Substitutions in a minibinder against a BON domain-containing protein

A leucine in a short helix near the target's N-terminus stood out in this site, with hydrophobic side chains from two binder helices gathered around it. The target was a BON domain-containing protein from a Burkholderiales bacterium, possibly a single domain of it, and the binder was a 94-residue minibinder. All structures and binding effects described here were predicted by computation, not measured in a laboratory.

Target sequence: MNQANQLTPTPQKLREIANDIAKEAGISPGQVTIQANGNGGYTATVGGVSHSGSLKEVTDWARAEARRLAEESRSDDYGPGGM

Starting binder: SIITRAVLNKLFDILIDYIEKVEKEPVPDYTREILRNFMEALFGNSKTFKEFLDLFAQNLTNLATFLQGVYGRDYSKAVEDIYNLFKAELAALS

In silico complex, binder last:
Amino acid sequence: MNQANQLTPTPQKLREIANDIAKEAGISPGQVTIQANGNGGYTATVGGVSHSGSLKEVTDWARAEARRLAEESRSDDYGPGGM
Amino acid sequence: SIITRAVLNKLFDILIDYIEKVEKEPVPDYTREILRNFMEALFGNSKTFKEFLDLFAQNLTNLATFLQGVYGRDYSKAVEDIYNLFKAELAALS
């Protein structure tokens, strides 16, 4: 029986979740990743910053961080002298 | 008794409602999808209420491990409670 496989988030599924978070925030898909960390938890990375915990904890964190990164990118569009 | 899609949908609602009671918030879409696919797989491999319950029971540890991965909470007792709710519901429908 293959029912146990239904309950294991695959790397592809985690990539889909991460890509959805990036799309929702309006940042590049490669800026959000989620990986299983081998001890039952997960690690999300957004723009080089990482957070570890349960899947819900890291996805909630990644959404917030992606929004912050998107806002920082708009602010930086002013360039040197725009401040 | 023969398990039907209507019964499956009722059991799925019991599962989701219990998790939402424990966590005090809606189940995220990605988790709901995985749980639905799991319940669909059990349904597709079952003909009777007993067969469905037996398959569900065989997967209690896997379900608890998955939910612990999602929420960070020990689900060992919760999955036993859900099993007993399924058993009671199916008995009432028999």

The leucine was target L7, and around it sat binder I34 and F38 from helix 2 and L63 and F66 from helix 3. Binder Y30 lay against target I17, L55 and T59, while the backbone of binder G69 and V70 hydrogen-bonded to the target segment from S54 to K56. Salt bridges joined binder E25 to target K56 and binder E33 to target K13. This design served as the current lead at the outset.

The F66W mutant, altered in binder helix 3, came out far behind in the prediction. The phenylalanine had rested on target L7 and P9. Tryptophan stayed on L7 and hydrogen-bonded to its backbone, but lost P9. Other contacts shifted too, and the bond from the binder V70 backbone to target S54 disappeared. The larger ring probably disturbed the fit more than new hydrogen bonds could repay.

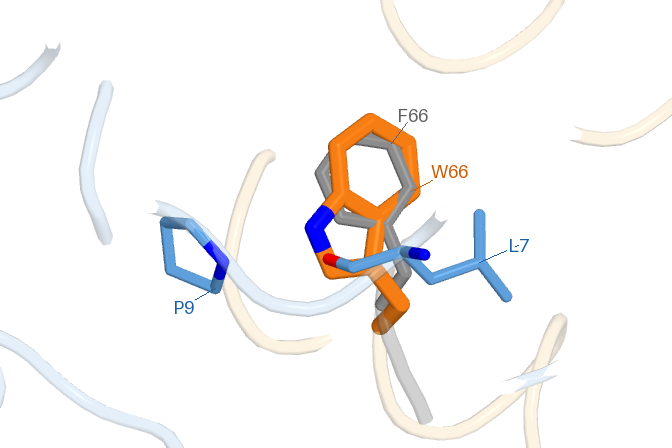
Binder F66W beside target L7 and P9, with the old side chain gray, the new one orange and the target residues blue. Only one of the repeated predictions is pictured each time, with dashes for its possible hydrogen bonds; a bond that most other predictions lack is treated as absent in the text.

E25Q, in a binder loop, fell far behind the current lead in the prediction. Glutamine still lay against target K56 and hydrogen-bonded to it, but a neutral amide could not keep the salt bridge. Since the two side chains are nearly the same size, the negative charge was probably what mattered.

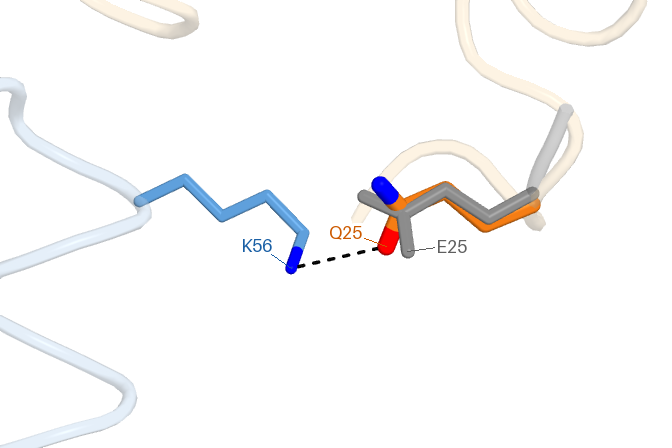
Binder E25Q beside target K56.

With F66M in binder helix 3, the prediction was about level with the current lead, and the substitution was not kept. Methionine held the contact with target L7 and gave up the one with P9. A flexible hydrophobic chain could apparently stand in for the ring, so losing P9 alone seemed unlikely to explain the tryptophan result.

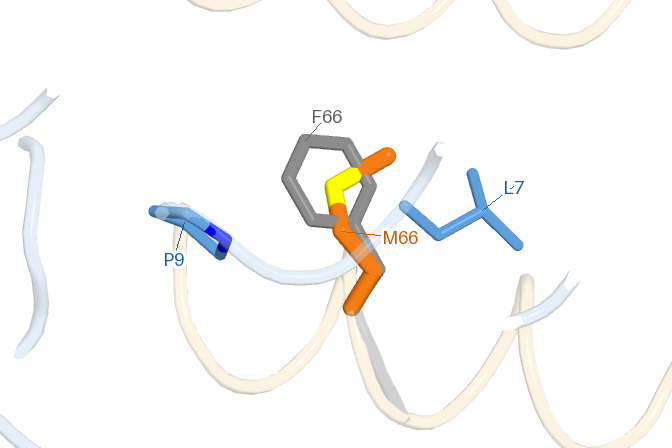
Binder F66M beside target L7 and P9.

The prediction put V70Y, at the end of binder helix 3, far behind. The valine's backbone had hydrogen-bonded to target S54 and to the backbones of L55 and K56. The mutant could not be placed reliably on the target, so its contacts were unknown. A bulky tyrosine may have prevented the close approach that backbone bonds require.

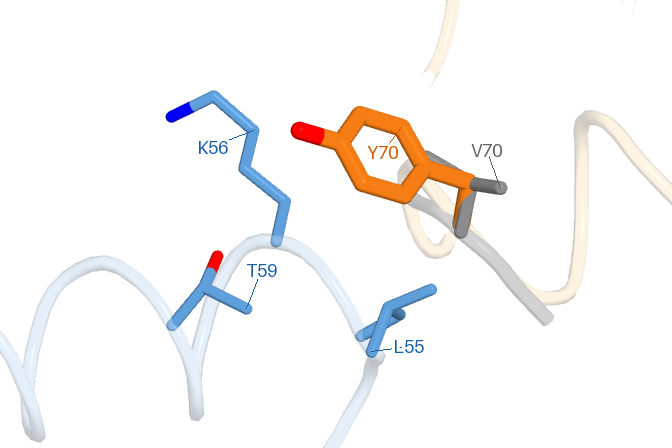
Binder V70Y with target L55, K56 and T59.

A mutant pairing F38N in binder helix 2 with G72N in the loop after helix 3 came out far behind in the prediction. F38 had covered target Q3 and L7, whereas G72 had only grazed target S54. No dependable arrangement of the complex emerged. Either a polar side chain beside the leucine or the loss of a flexible glycine could have been responsible.

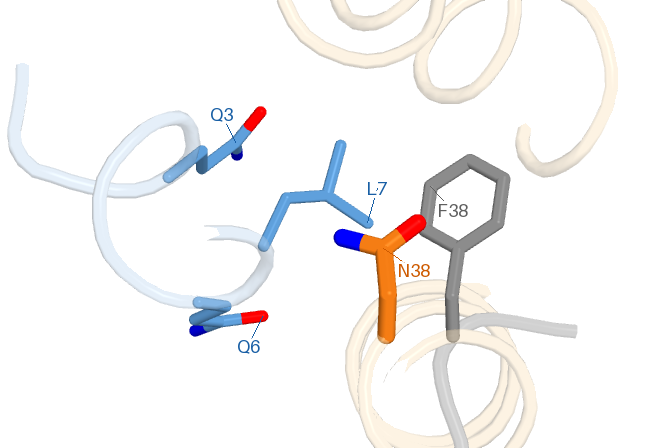
Binder F38N with target Q3, Q6 and L7.

G69Q, in binder helix 3, came out behind in the prediction. The backbone hydrogen bond to target L55 survived, and the new side chain reached target G40. The extra contact brought no advantage, perhaps because a long polar side chain was awkward to accommodate where the two backbones met.

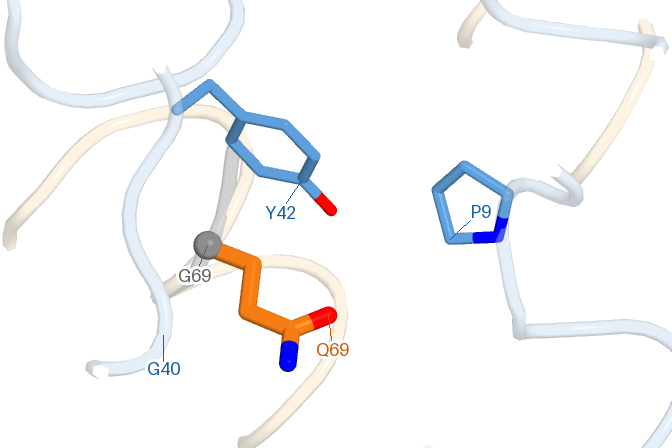
Binder G69Q with target P9, G40 and Y42.

Together, Y18K in binder helix 1 and I34F in helix 2 came out ahead in the prediction. Position 18 had no lasting contact with the target in either form. At position 34, isoleucine had touched target L7, while phenylalanine lay against P9 and K13, where a flat ring could suit the proline ring and the lysine's hydrocarbon stem. Binder N37 also gained target Q6, and binder A41 gained target Q3, although binder L55 left target M1. The contacts pointed toward I34F, but this mutant did not separate the two substitutions. Both were carried into the current lead.

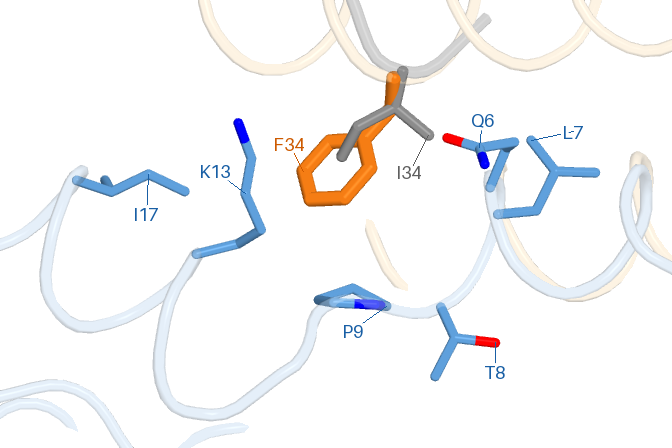
Binder I34F among target Q6, L7, T8, P9, K13 and I17.

Combining Y30K and F38L, both in binder helix 2, left the mutant far behind in the prediction, with no trustworthy placement on the target. Y30 had spread across target I17, L55 and T59 and hydrogen-bonded to T59, while F38 had met target Q3 and L7. Lysine would poorly imitate a broad aromatic surface, and leucine offered less area than phenylalanine, so either could have contributed.

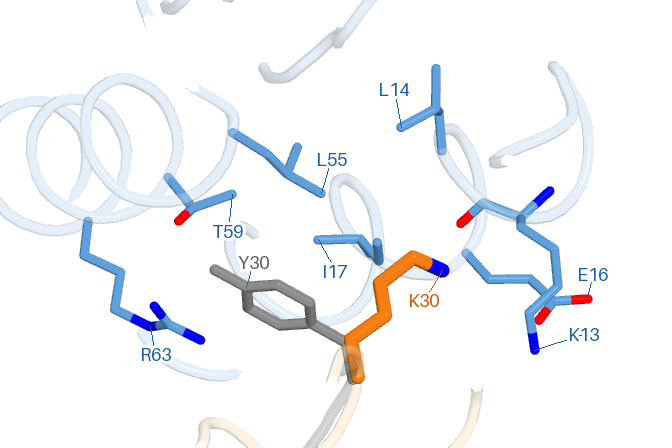
Binder Y30K laid onto the earlier design's pose, with target residues including K13, I17, L55, T59 and R63.

The binder loop substitution R73K moved ahead in the prediction, and this mutant became the current lead. Neither arginine nor lysine made steady contact with the target, and the positive charge was unchanged. The contacts did not explain the gain.

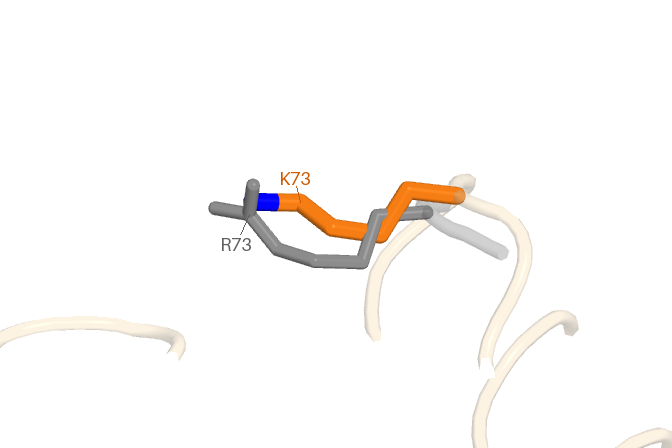
Binder R73K, with no target residue close enough to draw.

P28E, in the binder loop before helix 2, came out ahead in the prediction. Proline had rested against target K56, whereas glutamate sat near target D60, a pairing of like charges that would ordinarily be unfavorable. These contacts did not account for the result, though removing the proline may have let the loop settle differently. The substitution joined Y18K, I34F and R73K in the current lead.

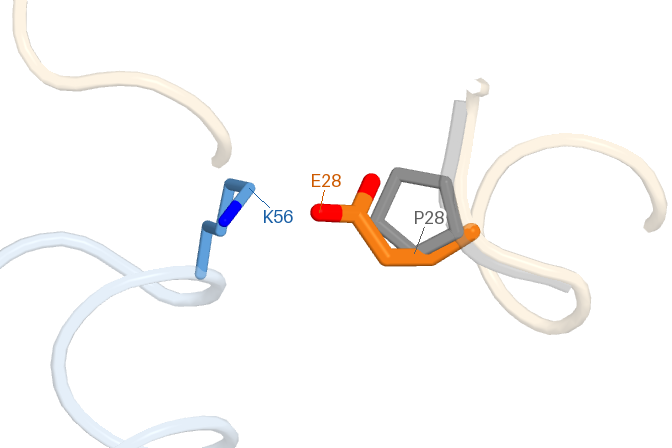
Binder P28E beside target K56.

For L60K, in binder helix 3, the prediction was essentially unchanged. Neither side chain engaged the target consistently, which fitted a position with little part in the interface. The current lead kept its leucine.

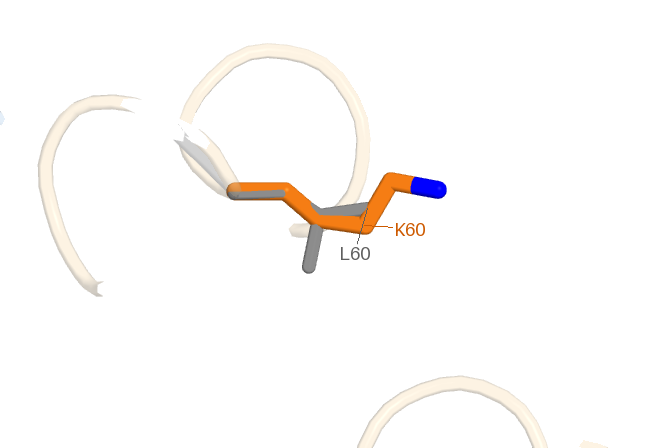
Binder L60K, with no target residue near enough to be shown.

F34I, which restored the starting residue in binder helix 2, fell behind in the prediction. Isoleucine touched target L7 and P9 but did not reach K13. Binder N37 lost target Q6, and binder A41 shifted from target Q3 to Q6. Because only position 34 changed, this mutant supported the inference that phenylalanine had contributed to the earlier paired gain. F34 stayed.

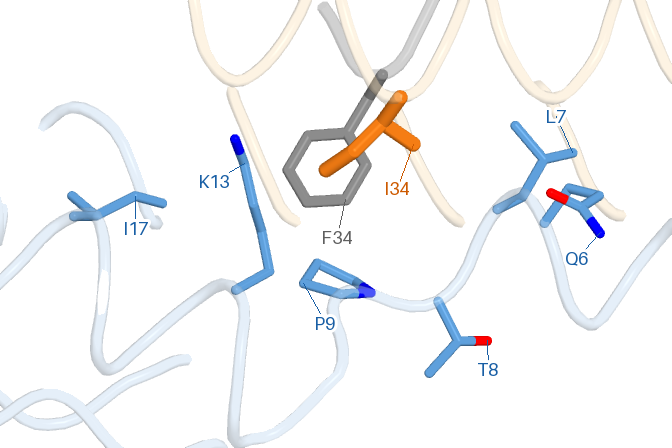
Binder F34I among target Q6, L7, T8, P9, K13 and I17.

In binder helix 3, F66I came out far behind in the prediction. Isoleucine kept target L7 but lost P9, and helix 2 loosened as well: binder N37 left target Q6, and binder F38 and L42 left target Q3. Methionine had given up P9 in an earlier lead without a clear penalty, so shape was the likelier difficulty. Isoleucine branches close to the backbone and may have filled this space less well.

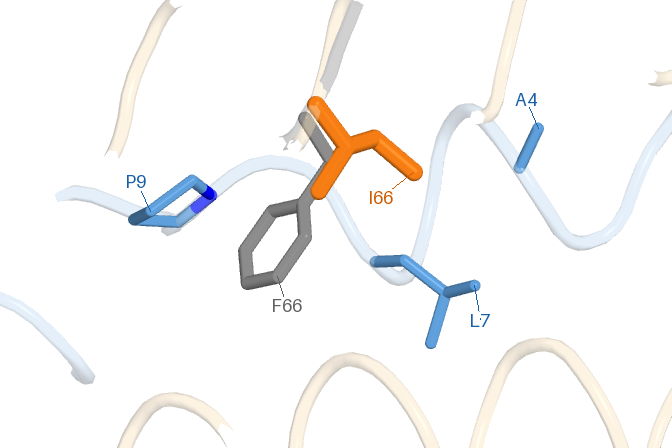
Binder F66I with target A4, L7 and P9.

The prediction placed F34Y, in binder helix 2, far behind the current lead. Tyrosine lay against target P9 and K13 just as phenylalanine had, so the contacts did not explain the drop. One possibility was that the added hydroxyl was crowded or shielded from water without a hydrogen-bond partner.

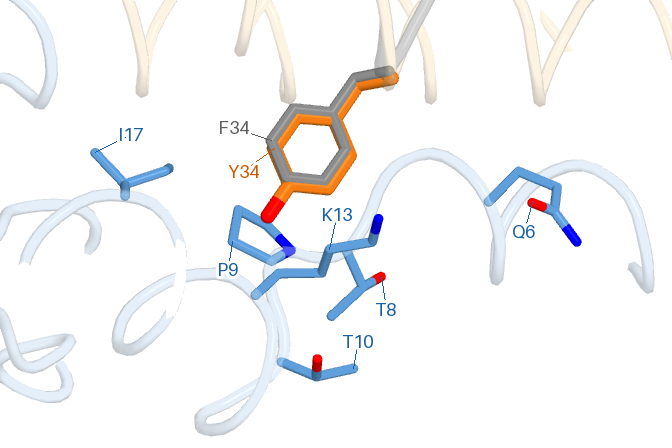
Binder F34Y among target Q6, T8, P9, T10, K13 and I17.

The mutant carrying N59S and L63N, both in binder helix 3, trailed far behind in the prediction. N59 had only brushed target Q3 and A4, and serine made no consistent contact. Asparagine at binder position 63 still touched target L7, but set a polar amide where leucine had offered a hydrophobic surface. That mismatch was a plausible cause, although neither substitution was tried alone.

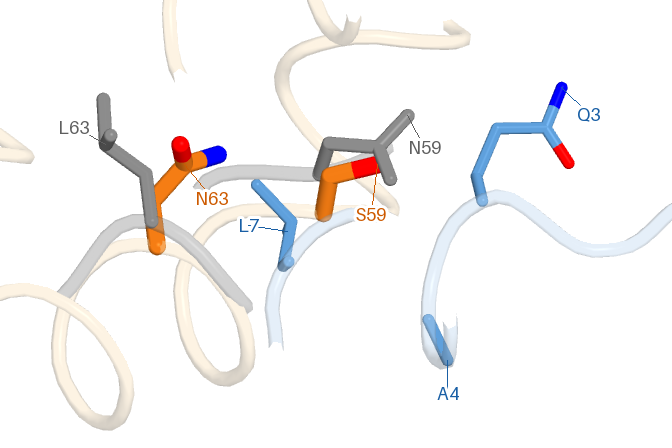
Binder L63N and N59S with target Q3, A4 and L7.

F38L in binder helix 2, combined with V70I in helix 3, came out about even in the prediction, and neither was adopted. Leucine still met target Q3 and L7, while isoleucine preserved the backbone bonds to target S54, L55 and K56 and added packing against L55. Elsewhere, gains at target M1 came with losses that included binder F66 against target P9. This tolerance suggested that Y30K had been the main problem in the earlier pairing with F38L, though V70I could have masked a cost here.

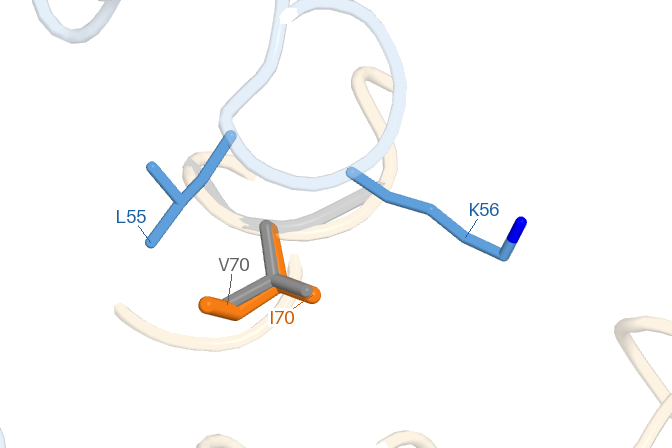
Binder V70I beside target L55 and K56.

With L42P in binder helix 2 and G72N in the loop after helix 3, the mutant dropped far behind in the prediction. L42 had leaned on target Q3 and G72 had skimmed target S54, but the mutant's position on the target was too uncertain to read. Proline lacks the backbone hydrogen that a helix uses and may have distorted helix 2. However, both mutants containing G72N had fared badly, so that substitution also remained suspect.

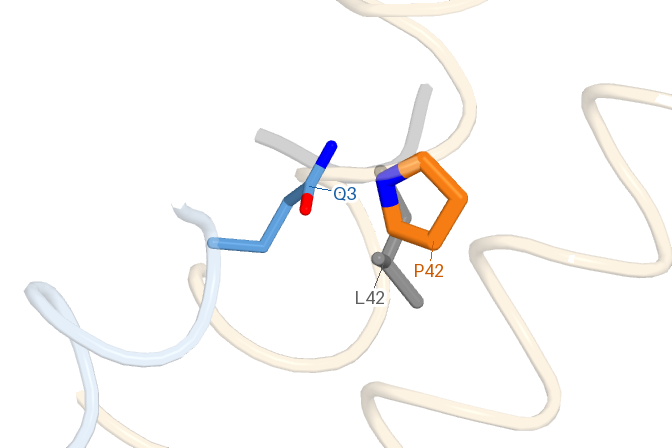
Binder L42P laid onto the earlier design's pose, beside target Q3.

The best design overall carried Y18K, P28E, I34F and R73K. It came out far ahead of the starting binder in the prediction, and its interface was modelled with confidence.

Final binder: SIITRAVLNKLFDILIDKIEKVEKEPVEDYTREFLRNFMEALFGNSKTFKEFLDLFAQNLTNLATFLQGVYGKDYSKAVEDIYNLFKAELAALS

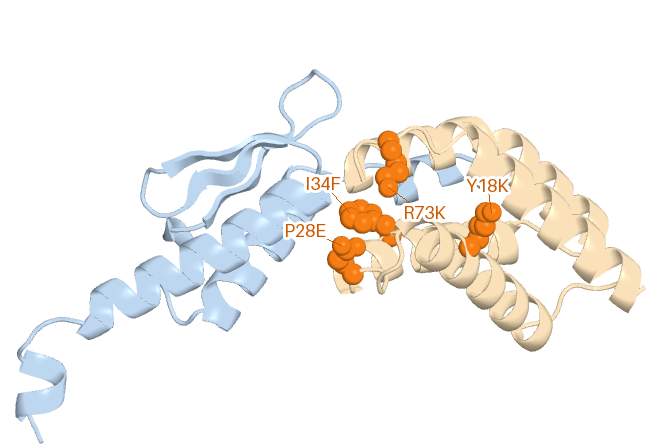
The whole final complex, with the target pale blue, the binder pale orange and the side chains that differ from the start as orange spheres.

The predictions favored a hydrophobic, closely fitted surface around target L7 and P9. Binder position 34 did best with phenylalanine against target P9 and K13, ahead of isoleucine and far ahead of tyrosine. Position 66 accepted phenylalanine or methionine, but not tryptophan or isoleucine. Paired substitutions suggested, less firmly, keeping binder positions 38 and 63 hydrophobic and retaining Y30 against target I17, L55 and T59. Binder E28 and K73 were also favored, for reasons the contacts did not reveal.

Around target S54 to K56, the predictions favored a negative charge at binder position 25 and a close backbone approach, with glycine at 69 and valine, or possibly isoleucine, at 70. They argued against neutralizing binder E25 or crowding the end of helix 3 and, more tentatively, against polar side chains facing target L7, proline within binder helix 2 and asparagine in place of binder G72.